# Sequence edits in a nanobody against a TonB C-terminal domain-containing protein

The target was a TonB C-terminal domain-containing protein from Acetobacteraceae.

Target sequence: MNAFFAKRGYVVLGCVLISACSPSPQVSAAGAGFTKSERVSGPNPYYPFEALKNGESAKVMLKVDVDRSGHPHNCRVDHSSNVHFNASALQFCQKSEFKAATMNGAAVEDVGRDFPVNYSSD

Starting nanobody binder, numbered sequentially: QVQLVESGGGLVQPGGSLRLSCAASGSIFSVNYMGWYRQAPGKQRELVAHITSDGGTDYADSVKGRFTISRDNAKNTVYLQMNSLKPEDTAVYYCNEKKGDSRGNIVRLRDGAGSWGQGTQVTVSS

Predicted structure:
Amino acid sequence: MNAFFAKRGYVVLGCVLISACSPSPQVSAAGAGFTKSERVSGPNPYYPFEALKNGESAKVMLKVDVDRSGHPHNCRVDHSSNVHFNASALQFCQKSEFKAATMNGAAVEDVGRDFPVNYSSD
Amino acid sequence: QVQLVESGGGLVQPGGSLRLSCAASGSIFSVNYMGWYRQAPGKQRELVAHITSDGGTDYADSVKGRFTISRDNAKNTVYLQMNSLKPEDTAVYYCNEKKGDSRGNIVRLRDGAGSWGQGTQVTVSS
Repeated sequence: MNAFFAKRGYVVLGCVLISACSPSPQVSAAGAGFTKSERVSGPNPYYPFEALKNGESAKVMLKVDVDRSGHPHNCRVDHSSNVHFNASALQFCQKSEFKAATMNGAAVEDVGRDFPVNYSSD
Repeated sequence: QVQLVESGGGLVQPGGSLRLSCAASGSIFSVNYMGWYRQAPGKQRELVAHITSDGGTDYADSVKGRFTISRDNAKNTVYLQMNSLKPEDTAVYYCNEKKGDSRGNIVRLRDGAGSWGQGTQVTVSS
């Protein structure tokens, strides 16, 4: 019993402090099993014509739900610096395919995944 | 860097048609946007039509329904079919590209360096 405590940094015989606060009780084991979904394919987003003509740019943050098969659902704008790009960003999200999220190697849904799309021209 | 050469301009009566050609020396059409621009005397150069890397097209309002942009990848050529021509279509026409540098969720387009040519004159005489 004492040899195992020594490996965990417990003090030796002259000090009987059992200071084994467990390794941080917070989230360490729960986070280790999850791998978020990742985009793997789909067409490139288009640059809107009037935005390109006028030299506009944007940062669009979407949210998307990715199912266990890697298909996106409910692509939606969370915030956008220029609404003229929202339709392009939504289409890009909707036409993307993902590697599904996993929990301990098993495919799971990834709800409300962040999906940023950034646009710039010269 | 792709070189672009415009041709097919000329003198035409109102209501007439012309087809402009933009011959490329060789390009990566999958990542490049191709556009037709025009410049009338005393006016700024304006974008008239473009064709995107995935084949989508779009037009300025002044030419919608009359002009059609297209491409032939085998010939590395972009066309502008201009129908129902009007005197206000008189200009020098140029083609040019935007180079795509897109990585996943980052969409970046850049002008082709030194890419404006001599253009091709279109004159619609009333």

All structures and binding changes described here were computed predictions, not experimental observations.

## 1. N105M/D111N

Taken as a pair, N105M/D111N appeared to disfavor predicted binding. Binder Asn105 had hydrogen-bonded to the backbone of target Pro116 and rested against Phe92. Methionine, which lacks the amide, gave up both interactions, probably at a cost that new contacts with target Arg39 and Phe115 did not repay. Binder position 111 remained peripheral.

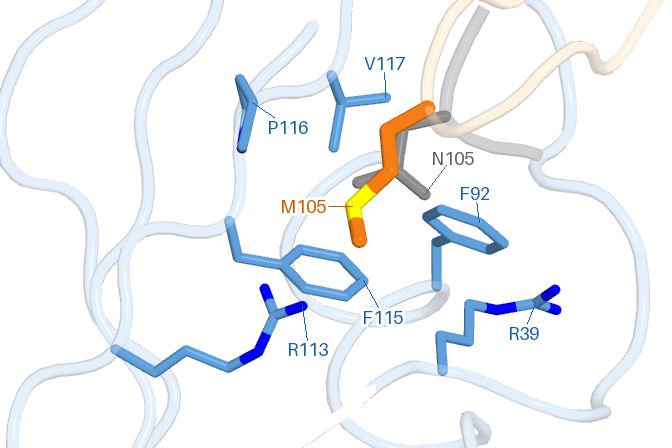
N105M is shown near target Arg39, Phe92, Phe115 and Pro116, with the old side chain gray, the new one orange and target residues blue. The close-ups each come from a single predicted structure, whose polar contacts are dashed; only those that persist from model to model count as bonds in the text.

## 2. I106R/V107L

Judged against the parent, still the starting design, I106R/V107L conferred greatly improved predicted binding, and this candidate became the parent. Binder Leu107 kept valine's backbone hydrogen bonds to target Asn118 and Ser120 while extending its packing from Pro45 and Tyr119 to Tyr46 and Tyr47. Binder Arg106 only grazed the target, and Ser102 gained a hydrogen bond to target Asn44. Better filling of the aromatic patch was a plausible cause, although the edits were not separated.

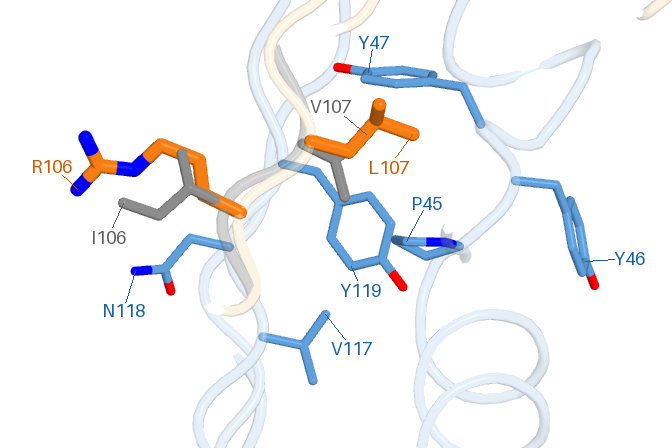
V107L and I106R are shown with target Pro45, Tyr46, Tyr47, Asn118 and Tyr119.

## 3. Y33S/L107Y

The effect of Y33S/L107Y was to lower predicted affinity sharply. Binder Tyr33 had packed against target Tyr47 and hydrogen-bonded to its backbone, whereas the short serine made no lasting contact. Binder Tyr107 bonded to the backbone of target Pro45 but lost Tyr46. Either edit could have been responsible.

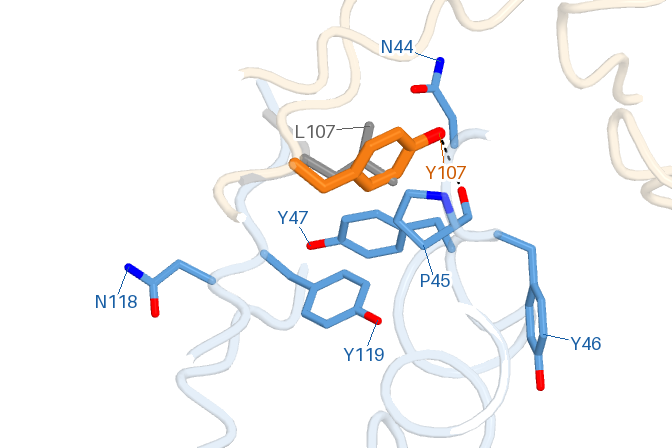
L107Y is shown with target Asn44, Pro45, Tyr46 and Tyr47.

## 4. R106N/L107F

Incorporating R106N/L107F left predicted affinity about the same, and the parent was retained. Binder Asn106 gained a hydrogen bond to target Asn118, while binder Phe107 left the three target tyrosines and lay against Asn44 and Pro45. The polar gain may have offset the lost packing.

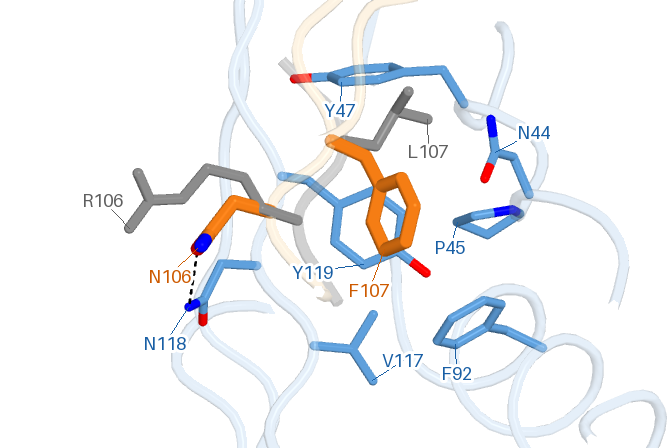
L107F and R106N are shown with target Asn44, Pro45 and Asn118.

## 5. Y59L/S102A

Taken together, Y59L/S102A appeared to favor modelled binding, and both edits were carried forward. Binder Ala102 stayed against target Asn44 without serine's hydrogen bond, and binder position 59 only brushed target Phe49 before and after. These contacts did not explain the gain.

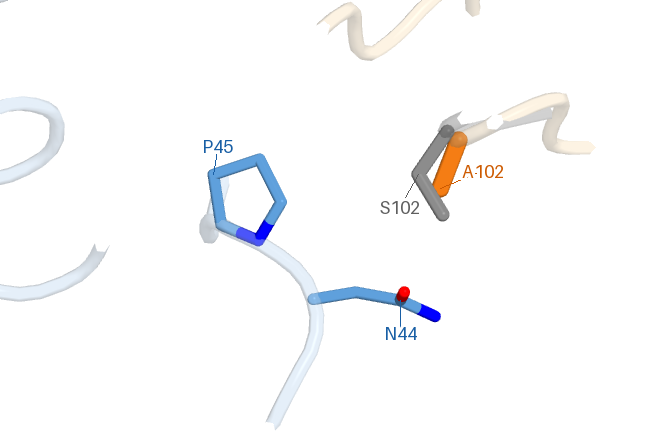
S102A is shown beside target Asn44 and Pro45.

## 6. L59V/A102P/R108L

Relative to the parent, L59V/A102P/R108L conferred diminished predicted binding. Contacts at binder positions 59 and 102 were unchanged, and Leu108 settled against target Ser120, so no lost contact accounted for the decline. Proline may have constrained the CDR3 loop unfavorably, or removing arginine may have weakened attraction to target Asp122.

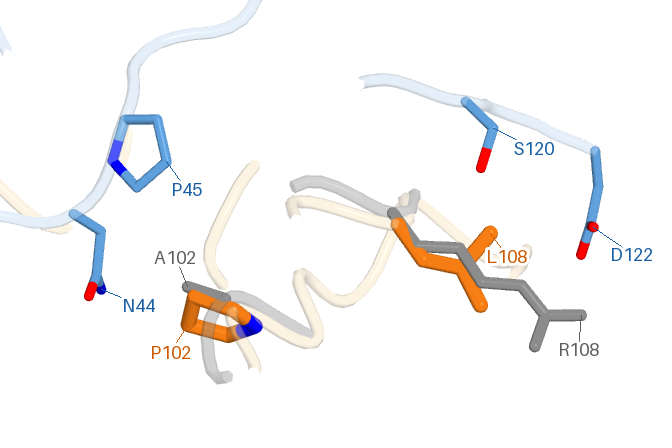
R108L and A102P are shown with target Asn44, Pro45, Ser120 and Asp122.

## 7. D58N/L59Y

In this binder, D58N/L59Y lowered predicted affinity. Binder Asn58 lay against target Phe49 as aspartate had, and the restored Tyr59 remained marginal. Elsewhere, binder Lys98 lost target Leu52 while binder Leu107 regained target Tyr119. The contacts offered no clear cause.

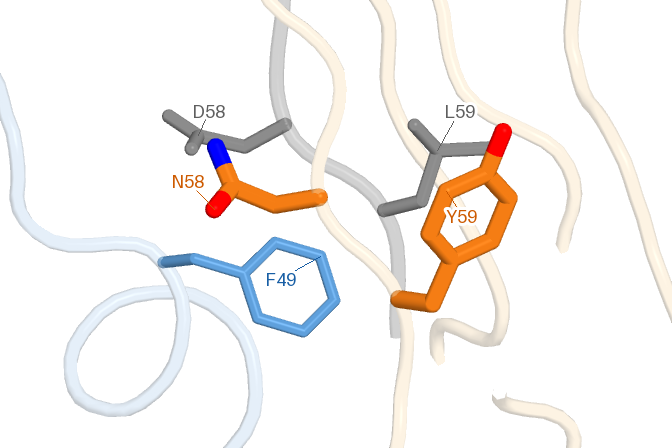
D58N and L59Y are shown beside target Phe49.

## 8. A102N/R106Y/L107V

Incorporating A102N/R106Y/L107V was predicted to reduce affinity greatly. Binder Asn102 hydrogen-bonded to target Asn44, and binder Tyr106 kept arginine's contact with target Asn118. The shorter valine at binder position 107 touched target Tyr119 but no longer reached Tyr46. This fitted a preference for leucine, without excluding harm from the other edits.

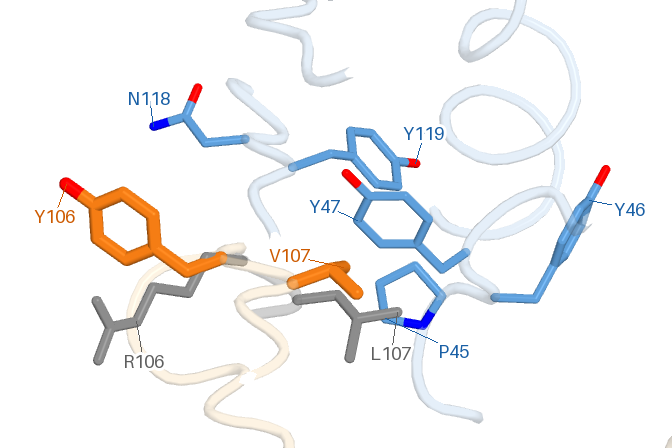
L107V and R106Y are shown with target Tyr46, Asn118 and Tyr119.

## 9. N105D/L109H

As a pair, N105D/L109H appeared to disfavor predicted binding strongly. The candidate could not be placed reliably on the target, so its contacts were unknown. In the parent, binder Asn105 bonded to the backbone of target Pro116, and binder Leu109 lay against target Tyr47 and Leu52. Aspartate lacks the amide's hydrogen-bond donor and histidine is more polar than leucine, so both sites may have suffered.

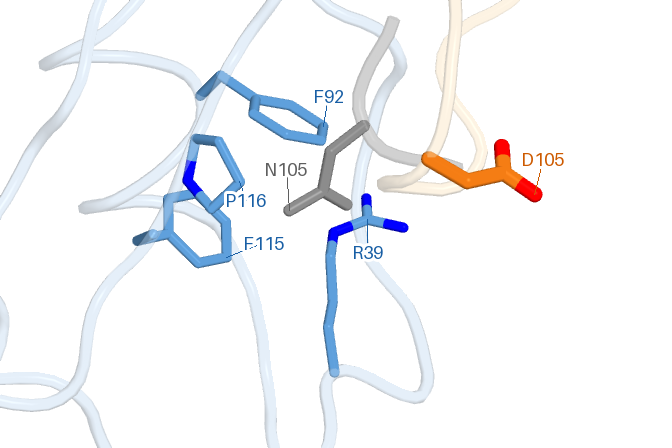
N105D, overlaid on the parent's pose, is shown with target Phe92, Phe115 and Pro116.

## 10. D58E/N105F/L107F

Compared with the parent, D58E/N105F/L107F conferred much weaker computed binding. Binder Glu58 preserved the contact with target Phe49. Binder Phe105 lost target Phe92 and the Pro116 hydrogen bond, as methionine had, and binder Phe107 exchanged target Tyr46 for Tyr119. Hydrophobic bulk again seemed a poor substitute for the asparagine amide.

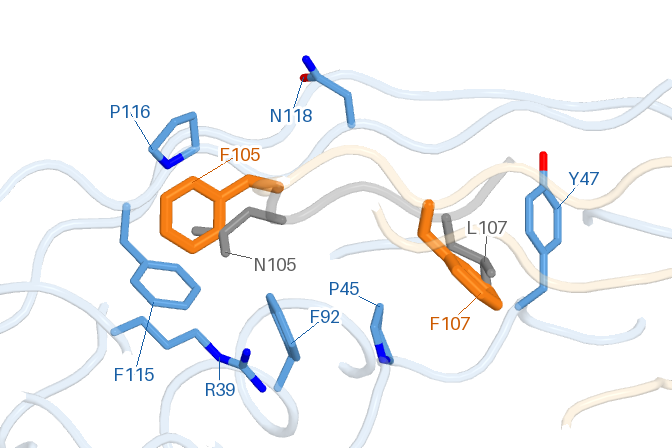
L107F and N105F are shown with target Pro45, Tyr47, Phe92 and Pro116.

## 11. L59Y/L107F

The effect of L59Y/L107F was a large drop in predicted affinity. Binder Tyr59 hardly met the target, and Phe107 again traded target Tyr46 for Tyr119. Binder Tyr33, Ala102 and Asn105 also lost packing against target Tyr47, Asn44 and Phe92, respectively, suggesting that the pair disturbed the surrounding fit.

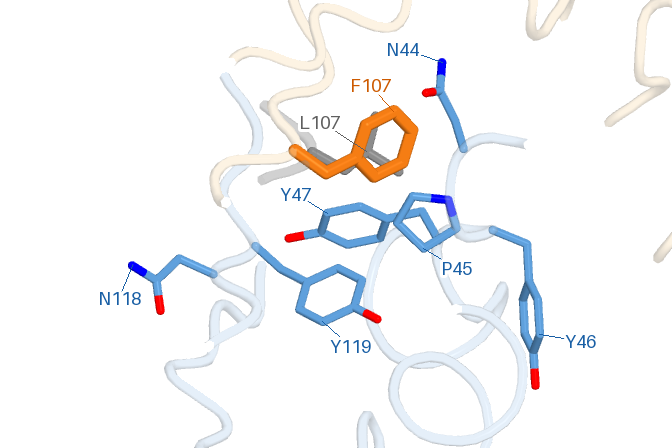
L107F is shown with target Pro45, Tyr46, Tyr47 and Tyr119.

## 12. L59Y/A102S/L107F

Incorporating L59Y/A102S/L107F was predicted to reduce affinity. Binder Phe107 packed only against target Asn44 and Pro45, and binder Tyr59 stayed peripheral. The decline was smaller than for candidate 11, which differed only at position 102. Binder Ser102 therefore seemed helpful in this background, perhaps through its restored hydrogen bond to target Asn44.

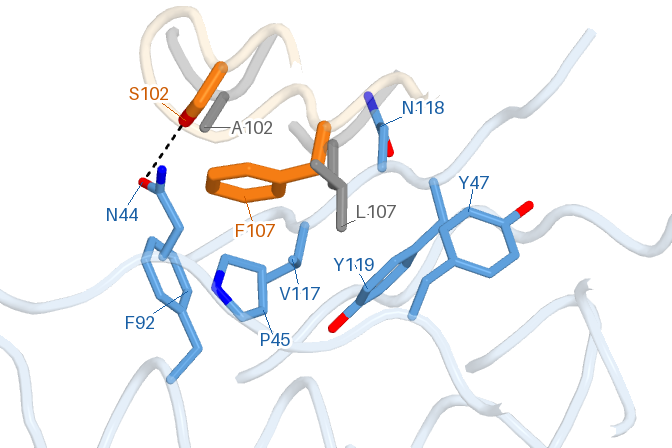
L107F and A102S are shown with target Asn44, Pro45 and Tyr47.

## 13. G56I/G100A/R103P

Taken as a set, G56I/G100A/R103P appeared to favor predicted binding, and this candidate became the parent. None of these binder positions contacted the target consistently, before or after, and the small contact changes elsewhere did not explain the gain. Replacing two glycines and adding a proline may have stiffened the loops in a suitable shape.

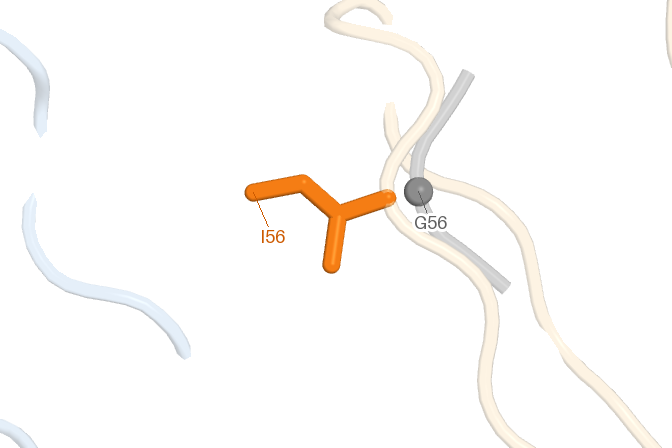
G56I is shown with no target residue near enough to draw.

## 14. Y33L/N105I/R108M

Judged against the new parent, Y33L/N105I/R108M conferred greatly diminished predicted binding. Three polar links disappeared: the hydrogen bonds from binder Tyr33 and Asn105 to the target backbone at Tyr47 and Pro116, and the parent's salt bridge between binder Arg108 and target Asp122. The binder also shifted, possibly because the hydrophobic replacements could not supply these anchors.

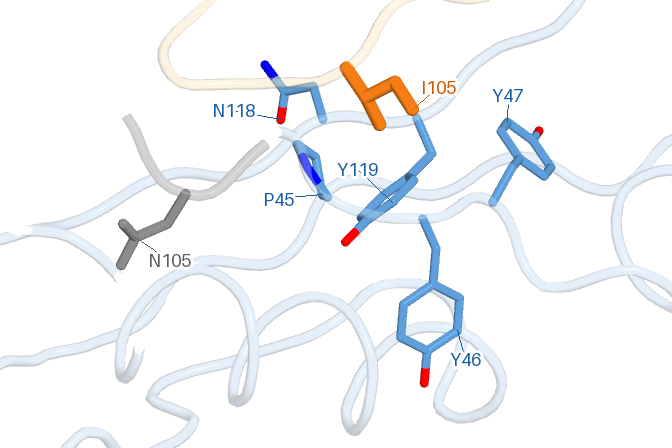
N105I is shown near target Pro45 and Asn118, with the parent overlaid on the new pose.

## 15. A102Y/R106P/R110S

In this binder, A102Y/R106P/R110S lowered predicted affinity sharply. No reliable bound structure emerged, leaving the cause uncertain. Proline at binder position 106 could have distorted the segment paired with the target strand. Binder Tyr102 might also have crowded target Asn44, and binder Ser110 might have lost arginine's contact with target Asp122.

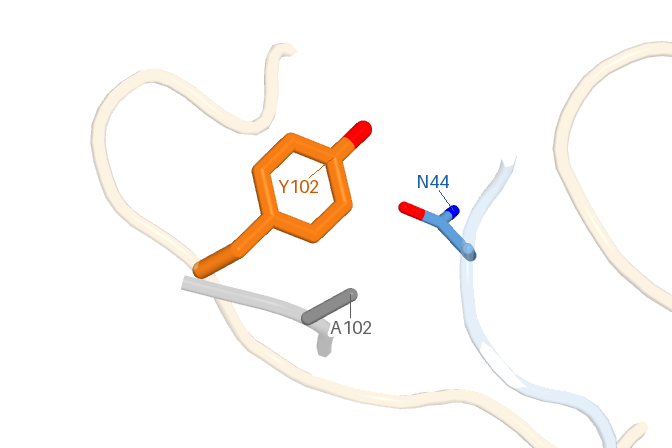
A102Y, overlaid on the parent's pose, is shown beside target Asn44.

## 16. L107S/R110M

Incorporating L107S/R110M greatly reduced computed affinity. Binder Ser107 kept the backbone pairing and added a hydrogen bond to target Pro45, but lost Tyr46 and Tyr47. Binder Met110 still touched target Asp122, without a complementary charge. New contacts from binder His50 and Thr52 to target Tyr46 apparently did not compensate.

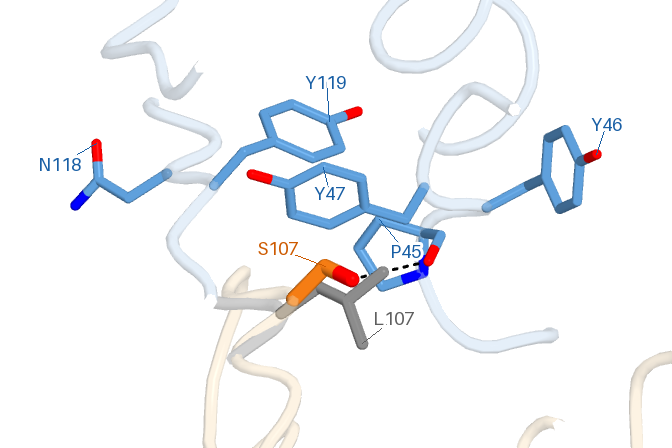
L107S is shown with target Pro45, Tyr46, Tyr47 and Tyr119.

## 17. L107S/R110F

Taken together, L107S/R110F appeared to disfavor modelled binding strongly. Binder Ser107 again missed target Tyr46 and Tyr47, binder Phe110 scarcely reached target Asp122, and the binder moved on the target. A small polar residue seemed ill suited to the aromatic patch, although both Ser107 candidates also lacked Arg110.

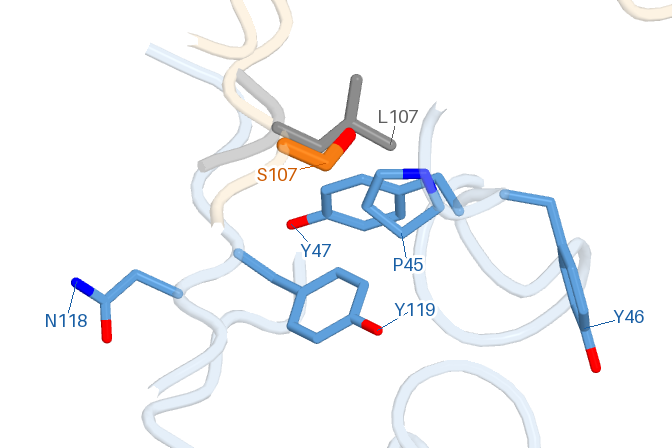
L107S in this candidate is shown beside target Pro45, Tyr46, Tyr47 and Tyr119.

## Final design and target preferences

Candidate 13 was the best overall, with far stronger predicted binding than the start and a confidently modelled interface. It carried G56I/Y59L/G100A/S102A/R103P/I106R/V107L.

Final sequence: QVQLVESGGGLVQPGGSLRLSCAASGSIFSVNYMGWYRQAPGKQRELVAHITSDGITDLADSVKGRFTISRDNAKNTVYLQMNSLKPEDTAVYYCNEKKADAPGNRLRLRDGAGSWGQGTQVTVSS

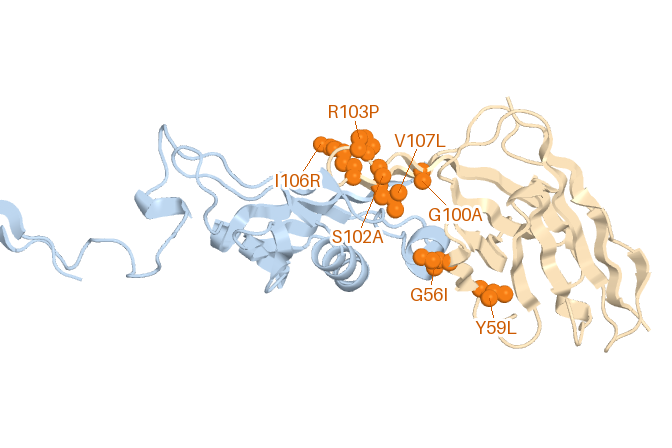
The final complex is shown with the target pale blue, the binder pale orange and side chains differing from the start as orange spheres.

The predictions favored a CDR3 whose backbone at positions 105, 107 and 109 paired with target Asn118, Ser120 and Asp122. Side-chain preferences were inferred from grouped edits. Binder position 105 suited asparagine, which bonded to the backbone of target Pro116. Binder position 107 suited leucine, which spanned target Pro45, Tyr46, Tyr47 and Tyr119, while hydrophobic binder Leu109 covered target Tyr47 and Leu52.

Around this core, binder Tyr33 bonded to target Tyr47, binder Leu47, His50, Asp58 and Ala60 surrounded target Phe49, and binder Arg108 and Arg110 met acidic target Asp122. Loop edits away from the interface also improved predicted binding.

The predictions generally disfavored candidates that replaced binder Tyr33, Asn105 or those two arginines, changed the peripheral Leu59, or made Leu107 or Leu109 polar. Candidates with a smaller side chain at 107 fared worse, and those with an aromatic one at best matched their parent.